# Side-chain choices in a nanobody against a GIY-YIG nuclease

The target was a GIY-YIG nuclease family protein from Hyphomicrobiales, possibly a single domain of it: MRAFFVYILASHKNGTLYTGVTSDLRRRAFEHREGLSDFTNRHQVKRLVFMEEHATAASAIKREKAIKSWPRQWKIALIEKENPEWFDLYRQLNR

The starting binder was a nanobody (VHH): EVQLVESGGGVVQPGGSLRLSCVASRITFPPPLMAWYRQTPGNQRDWLATIYIRGTTNYADSVKGRFTVSRDNAKNTVYLQMNSLRPEDTALYYCRDPLNDYWGQGTLVTVSS

Computed backbone of the complex, before any changes:
């Protein structure tokens, strides 16, 4: 059994945002950090600033699509609810 | 690596309450999120609730309004307050650090008359 995550990467505080979904957030965040994704590497969008656990893939995919369609202000509000300083949460995954 | 230990399970009658605890040890920093799951024999572990470091919570529909998750970051402890318990809540209850895929050993909750 596995958890699903909707996540948001940022280039820096108030920077470029990327929304994704994964069943393995630690590995996916590592892959983005190491430049293994064309989009996030080209735009230096590597800081993990938001994560949200979902019980099913369907729920996570629906949420990801919704967030992608949101005005930027709503995405910022979502991030800042738990991470007002846009800390890179990757460091908290396993040190 | 993180070590998670649940406690507080037991036998209660329908309508009763229990409070479960999950203590995280061998950590440098409080986990950004912690979750509760439960499992009945022959079934997958079902997600129940998640709590984030600043206190935001999410609940599965099956327990919303009856269960409350909370955390004490100073004690590295997460709690699950279970009210209005029903026989179908009988299960092994686990806490989990979903980002690092660490699980506790589970604590048994039995709801029967």
């Amino acid at each position: 059994m596995r958890a699903f995550f909707v996540y948001i990467l940022a280039s820096h505080k108030n920077g470029t945002l990327y929304t994704g979904v994964t069943s393995d957030l630690r590995r996916r965040a590592f892959e983005h950090r190491e430049g293994l994704s064309d989009f996030t590497n080209r735009h230096q969008v590597k800081r993990l600033v938001f994560m949200e656990e979902h019980a099913t893939a369907a729920s996570a995919i629906k949420r990801e699509k919704a967030i992608k369609s949101w005005p930027r202000q709503w995405k910022i509000a979502l991030i800042e609810k738990e991470n007002p300083e846009w800390f890179d949460l990757y460091r908290q995954l396993n040190r | 690596e993180v070590q998670l230990v649940e406690s507080g399970g037991g036998v209660v009658q329908p309508g009763g309450s229990l409070r479960l605890s999950c203590v995280a040890s061998r950590i440098t920093f409080p986990p950004p999120l912690m979750a509760w799951y439960r499992q009945t024999p022959g079934n997958q572990r079902d997600w129940l609730a998640t709590i984030y470091i600043r206190g935001t919570t999410n609940y599965a529909d099956s327990v919303k309004g009856r269960f409350t998750v909370s955390r004490d970051n100073a004690k590295n402890t997460v709690y699950l307050q279970m009210n209005s318990l029903r026989p179908e809540d009988t299960a092994l209850y686990y806490c989990r650090d979903p980002l690092n895929d660490y699980w506790g050993q589970g604590t048994l909750v039995t709801v029967s008359s």

The site spanned the target's strand residues Phe5, Met51 and Glu53, its helical residues Leu25, Lys81, Glu82 and Gln92, and nearby loops. The nanobody met this surface with its three CDR loops and part of its framework. Numbering runs sequentially along each chain, without an antibody scheme. All structures and binding effects here were computed, and none was measured.

## 1. Mutant G55K

The nanobody's Gly55, in CDR2, made a backbone hydrogen bond to target Glu82. Substituting lysine was predicted to make the nanobody bind worse. No reliable pose emerged. Glycine permits backbone angles that other residues resist, and the loop may have needed that freedom. Gly55 stayed.

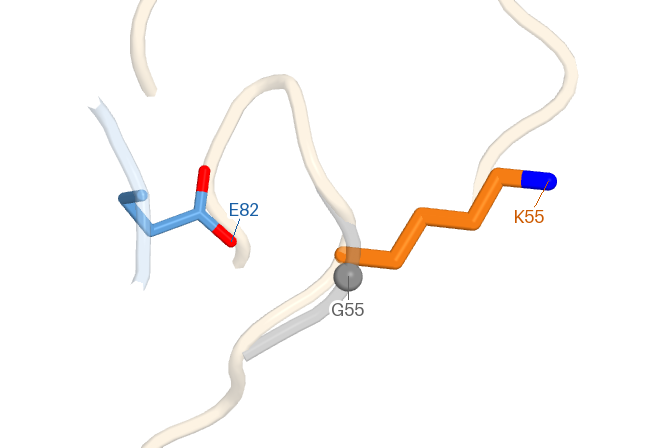
G55K beside target Glu82, with the old side chain in gray, the new one in orange and target residues in blue. Each close-up shows one of several predicted models, with close polar atoms joined by dashes; the text counts only contacts that most of the models share.

## 2. Mutant L99Y

Leu99, in CDR3, rested against target Phe5, Leu25, Met51 and Leu93. With tyrosine there, binding was expected to be compromised. The complex could not be modelled with confidence. A larger, hydroxyl-bearing ring probably suited this nonpolar cluster poorly, and leucine was kept.

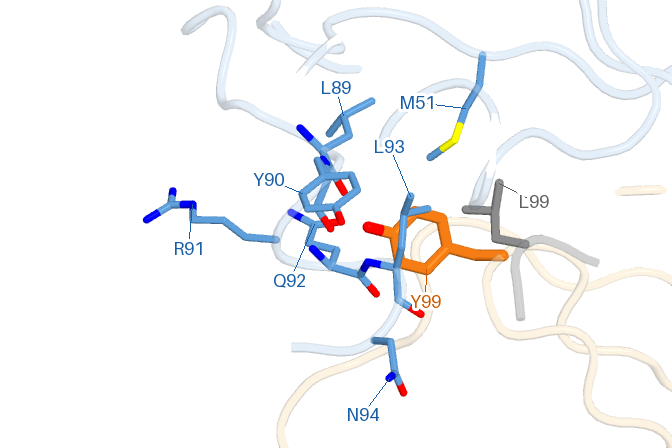
L99Y laid onto the earlier design's pose, near target Met51, Leu89 and Leu93.

## 3. Mutant P32I

Pro32, in CDR1, touched target Met51 and Gln92. Isoleucine, placed in the best design so far, shifted predicted binding unfavorably. Its placement was too uncertain to supply a reason, and the substitution was dropped.

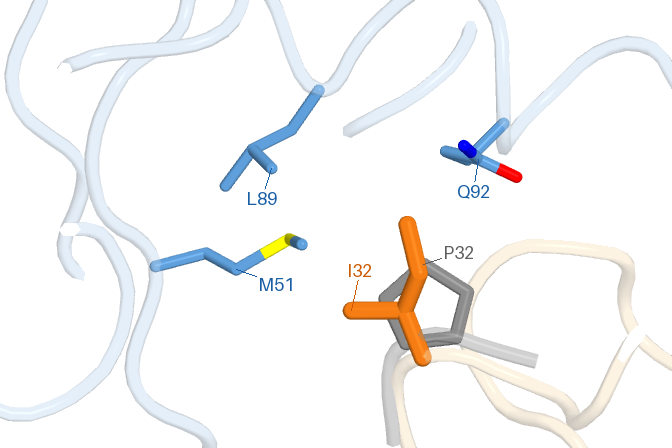
P32I with target Met51, Leu89 and Gln92.

## 4. Mutant R54K/N100R

Arg54, in CDR2, lay against target Glu82 and Pro84 and hydrogen-bonded to Glu82 through its backbone. Asn100, in CDR3, touched target Leu93. Together, R54K and N100R made the nanobody bind worse in the prediction. There was no dependable pose, and this mutant alone could not apportion the loss. The pair was set aside.

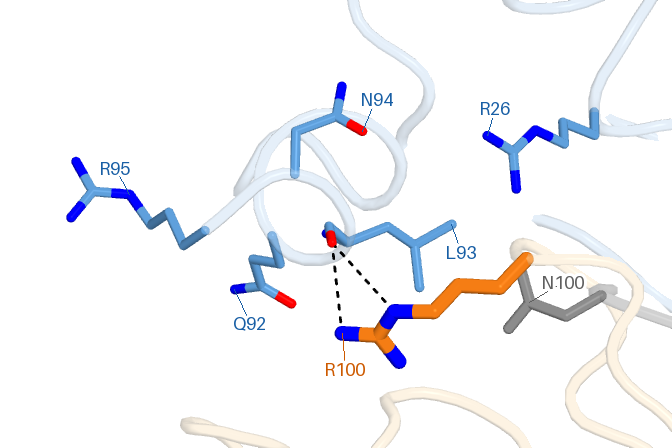
The N100R half of the pair, with target Gln92, Leu93 and Arg95.

## 5. Mutant N100R

Here only Asn100, the neighbor of target Leu93, was replaced. With arginine there, binding was expected to be essentially untouched. Arg100 met the same leucine, and the starting design remained the best so far. This suggested that R54K had caused the preceding loss, perhaps because lysine lacks arginine's broad, flat end for packing.

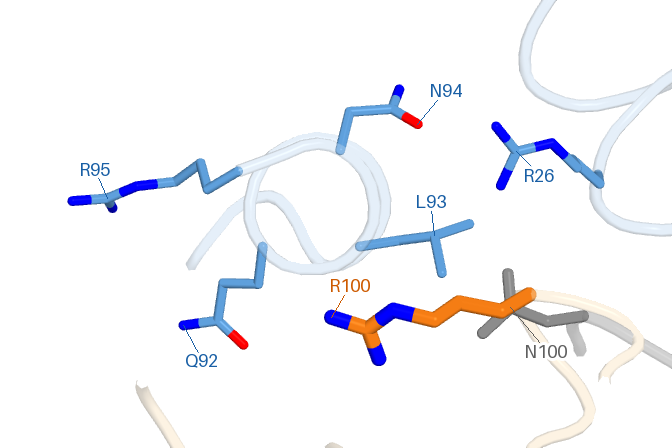
N100R near target Gln92, Leu93 and Arg95.

## 6. Mutant T56N

Thr56, in CDR2, packed against target Lys81 and Glu82 and hydrogen-bonded to Glu82 through both backbone and side chain. Asparagine shifted predicted binding unfavorably. No trustworthy pose was obtained, but its amide may have been unable to stand in for threonine's hydroxyl. Thr56 was retained.

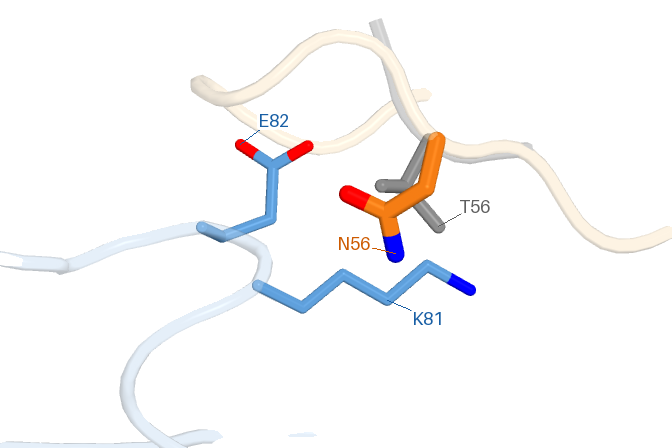
T56N overlaid on the earlier design's pose, beside target Lys81 and Glu82.

## 7. Mutant Y52I/T56K

Tyr52, in CDR2, hydrogen-bonded to the backbone of target Glu53 and leaned on target Glu82, which Thr56 also held. Y52I with T56K was predicted to make binding worse. The pose was unresolved. Both substitutions removed a hydroxyl, so neither could be singled out, and neither was kept.

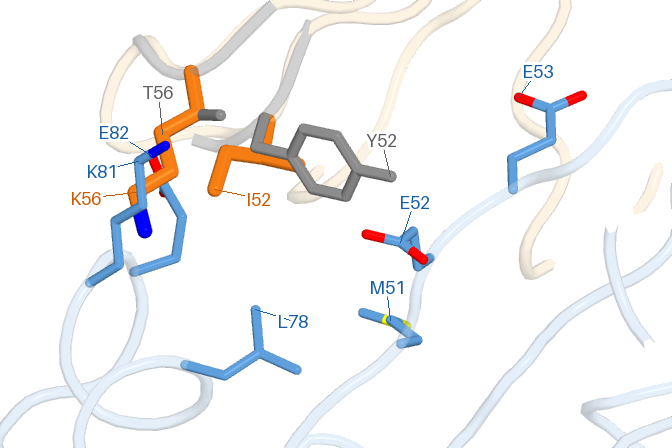
Y52I and T56K laid onto the earlier design's pose, near target Glu53, Lys81 and Glu82.

## 8. Mutant P32F

Pro32, still against target Met51 and Gln92, was changed to phenylalanine. Binding was expected to be greatly improved. The ring reached a different patch, formed by target Glu82, Asn83 and Leu89. In CDR2, Ile53 gained a backbone hydrogen bond to target Glu82, and Arg54 bonded to the backbone of target Lys81. Framework Trp47 picked up target His54, while Leu99 left target Leu25.

The large, flat ring probably filled space beyond proline's reach and helped seat CDR2. This mutant became the best design so far.

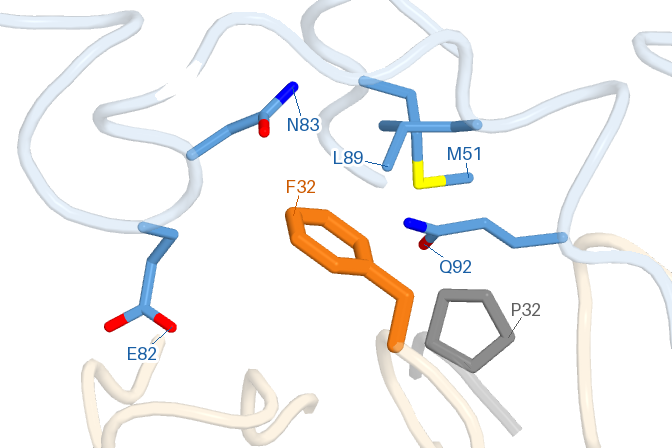
P32F among target Met51, Glu82, Asn83, Leu89 and Gln92.

## 9. Mutant T56R

Thr56, with its two hydrogen bonds to target Glu82, was replaced by arginine. In the best design so far, this shifted predicted binding very unfavorably. Arg56 reached target Phe50 and formed a salt bridge with target Glu52, but it approached the like charge of target Arg63 and lost the side-chain bond to Glu82. Framework Trp47 and Trp103 also lost contacts. The salt bridge apparently could not repay these costs, and threonine stayed.

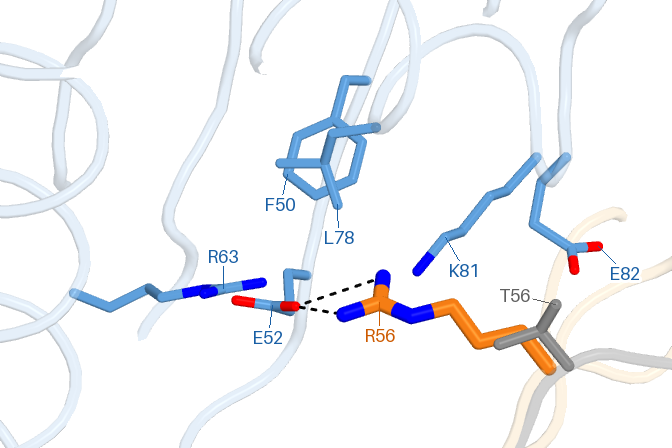
T56R with target Phe50, Glu52, Arg63 and Glu82.

## 10. Mutant F29S/N100R

Phe29, in CDR1, touched target Gln92, and Asn100 touched target Leu93. F29S with N100R was predicted to make the nanobody bind better. Ser29 had no lasting contact and Arg100 sat near the like-charged target Arg95, so the contacts did not explain the gain. N100R's earlier neutrality hinted at F29S, but neither was tested alone alongside Phe32. Both were carried forward.

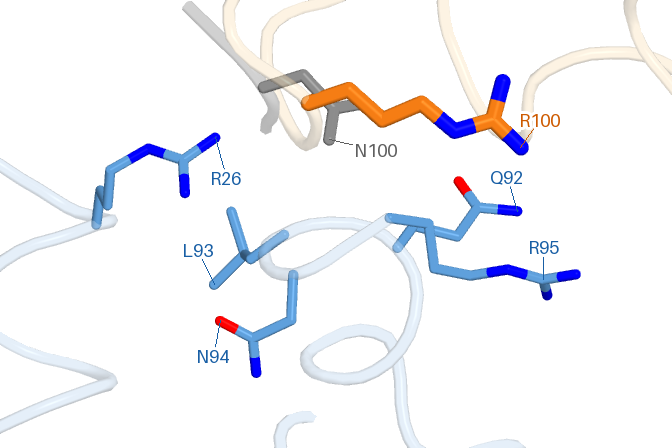
The N100R substitution of this pair, near target Leu93 and Arg95.

## 11. Mutant F32I/L99I

Phe32 lay on target Glu82, Asn83 and Leu89, and Leu99 now lay on target Met51, Gln92 and Leu93. With isoleucine at both positions, binding was expected to be severely compromised. Ile99 kept those neighbors and added a backbone hydrogen bond to target Arg26, whereas Ile32 touched only target Leu89 and Gln92. Losing the ring seemed the likelier cause, though the pair could not establish that. It was discarded.

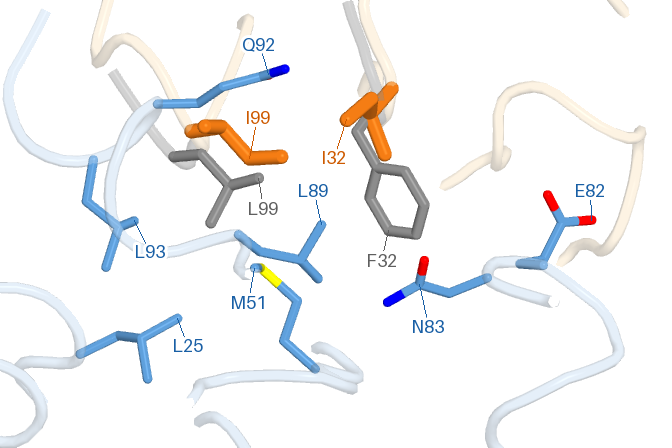
F32I and L99I with target Met51, Glu82, Leu89, Gln92 and Leu93.

## 12. Mutant F32L

Leucine replaced the Phe32 ring that covered target Glu82, Asn83 and Leu89. This shifted predicted binding sharply for the worse. No convincing pose was found. Since leucine is also nonpolar, hydrophobicity alone appeared insufficient, and Phe32 stayed.

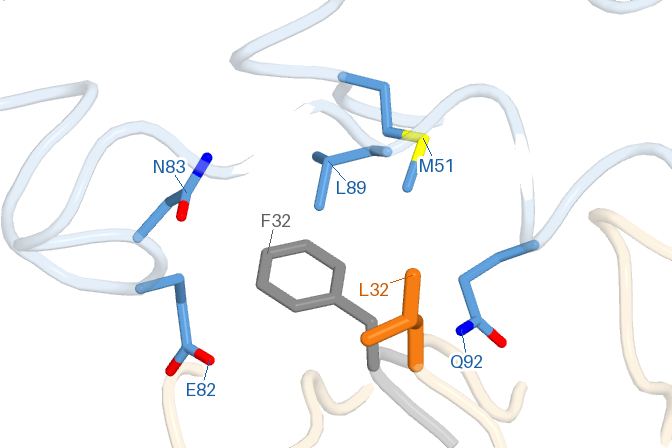
F32L near target Glu82, Asn83 and Leu89.

## 13. Mutant F32I

Phe32, on the same target patch, was changed to isoleucine alone. The nanobody was predicted to bind far worse. Ile32 met target Leu89 and Gln92 but missed Glu82 and Asn83. Although the nanobody's Asn58 gained a bond to the backbone of target Glu53, the two CDR2 hydrogen bonds that had arrived with Phe32 disappeared. F32I, again rejected, was thus enough for a large loss without L99I.

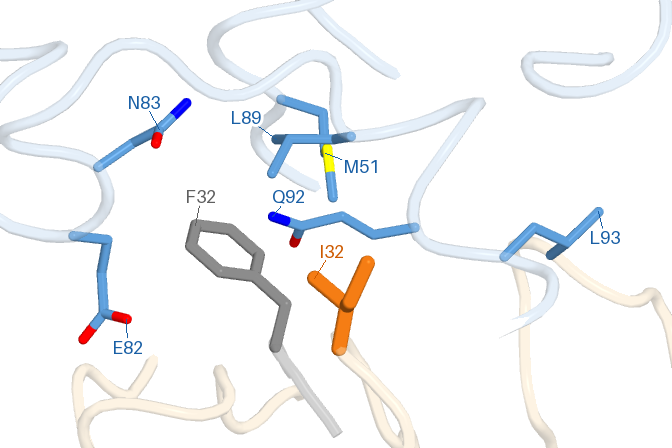
F32I with target Glu82, Asn83, Leu89 and Gln92.

## 14. Mutant F32N

The small, polar asparagine replaced Phe32 against target Glu82, Asn83 and Leu89. Binding was expected to be badly compromised. Asn32 made only a backbone hydrogen bond to target Gln92, and the same two CDR2 bonds vanished. Phe32 was kept, as its size and shape seemed to support the neighboring loop.

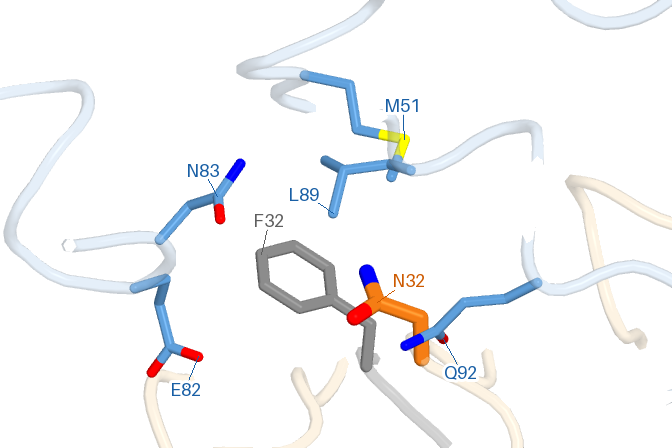
F32N near target Glu82, Leu89 and Gln92.

## 15. Mutant T50N/I53Y

In CDR2, Thr50 hydrogen-bonded to target Glu53, and the backbone of Ile53 bonded to target Glu82. T50N with I53Y shifted predicted binding unfavorably. Tyr53 preserved the backbone bond, but Asn50 found no steady partner. Arg54 lost its bond to target Lys81 and Trp47 left target Ala55, while the nanobody's Pro30 and Arg100 gained bonds to target Gln92. The binder may have settled differently, though neither substitution could be blamed individually. Both were dropped.

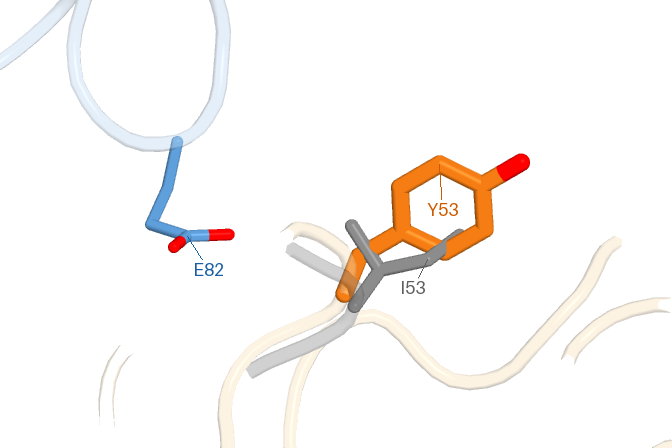
The I53Y substitution of this pair, beside target Glu82.

## 16. Mutant T56N

Thr56, against target Lys81 and Glu82, was changed to asparagine in the current background. This was predicted to make binding worse. Asn56 kept the packing and the backbone bond, but the side-chain bond to Glu82 was lost, as was Gly55's backbone bond. Threonine, which stayed, probably helped align the loop around that glutamate.

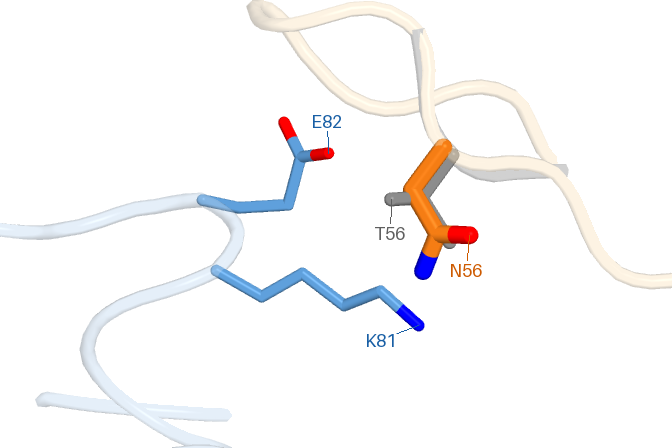
T56N with target Lys81 and Glu82.

## 17. Mutant D101E

Asp101, in CDR3, had no persistent contact with the target. With glutamate there, binding was expected to be improved. Glu101 formed a salt bridge with target Arg26, probably because one extra methylene brought the charge within reach. Framework Tyr37 gained packing against target Glu53, while Thr50 lost its bond to that residue, which was evidently dispensable here. This became the best design so far.

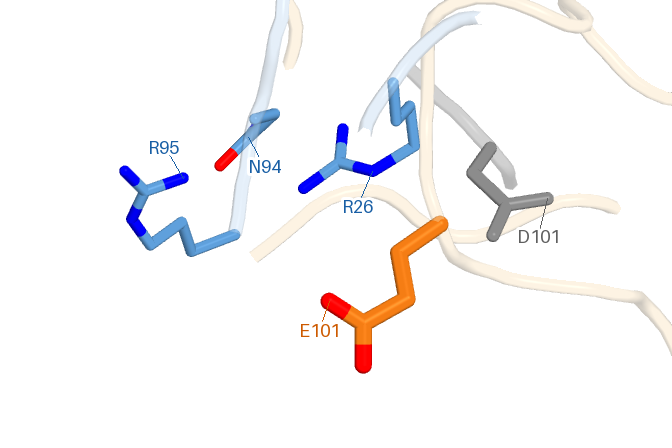
D101E near target Arg26, Asn94 and Arg95.

## 18. Mutant T56F

Thr56, still bonded twice to target Glu82, was replaced by phenylalanine. The substitution shifted predicted binding unfavorably. Phe56 packed against target Lys81 and Glu82 and kept the backbone bond, but it had no hydroxyl to offer, and Gly55's bond disappeared again. A new contact between Leu99 and target Leu48 apparently did not compensate. Thr56 remained.

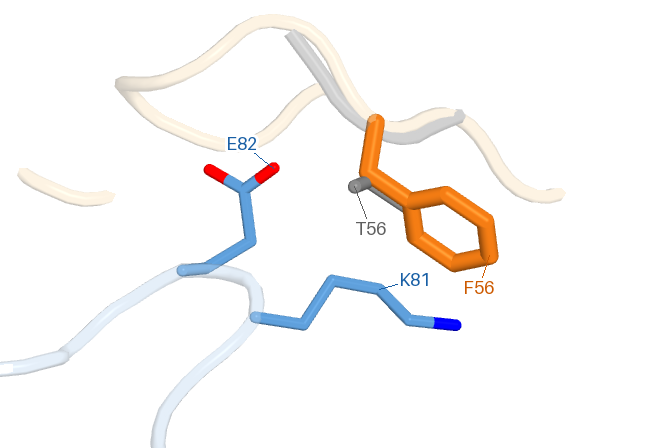
T56F beside target Lys81 and Glu82.

## 19. Mutant P30A

Pro30, in CDR1, made no steady target contact. Alanine was predicted to make the nanobody bind about the same. Ala30 also stayed clear of the target, which plausibly explained the tolerance. The substitution was not adopted.

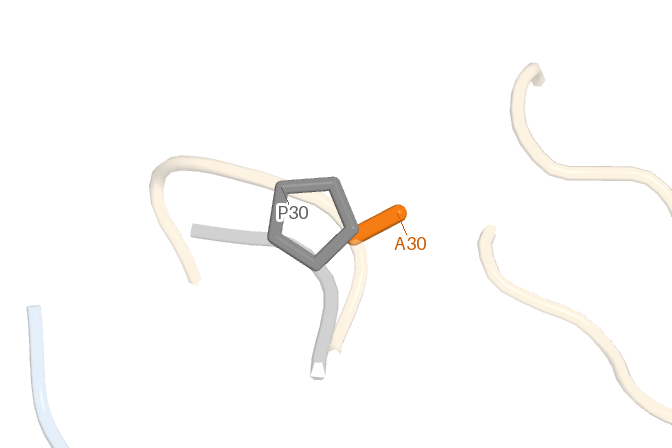
P30A, with no target residue close enough to be drawn.

## What the predictions favor for this target

The best design overall was mutant 17, carrying F29S, P32F, N100R and D101E: EVQLVESGGGVVQPGGSLRLSCVASRITSPPFLMAWYRQTPGNQRDWLATIYIRGTTNYADSVKGRFTVSRDNAKNTVYLQMNSLRPEDTALYYCRDPLREYWGQGTLVTVSS

Its interface was modelled with confidence, and its predicted binding was far better than that of the starting design.

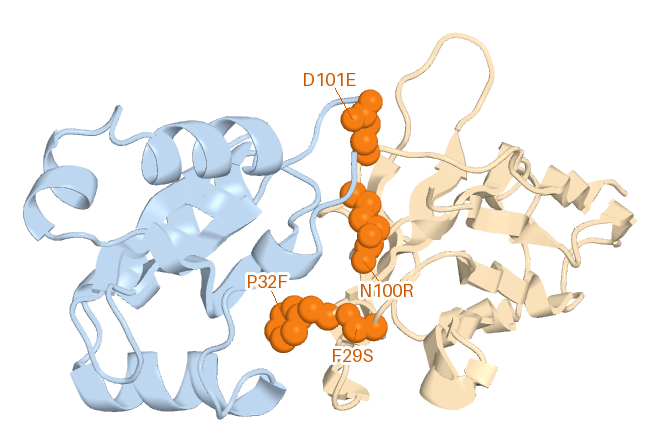
The final complex, with the target in pale blue, the nanobody in pale orange and side chains that differ from the start as orange spheres.

The predictions favored an aromatic ring at binder position 32, against target Glu82, Asn83 and Leu89. They also favored keeping CDR2 wrapped around target Glu82, with backbone hydrogen bonds from binder residues 53 to 56, arginine at 54, glycine at 55 and threonine's hydroxyl at 56.

In CDR3, leucine at 99 suited the target's nonpolar cluster of Leu25, Met51, Leu89 and Leu93, and glutamate at 101 reached target Arg26. Binder Ser29 and Arg100 helped as a pair, for unclear reasons, while position 30 tolerated alanine.

The choices to avoid in the binder were smaller, non-aromatic side chains at 32, lysine at 55 and probably 54, and tyrosine at 99. Every replacement tried for Thr56 was also disfavored, above all arginine, which brought a positive charge close to target Arg63.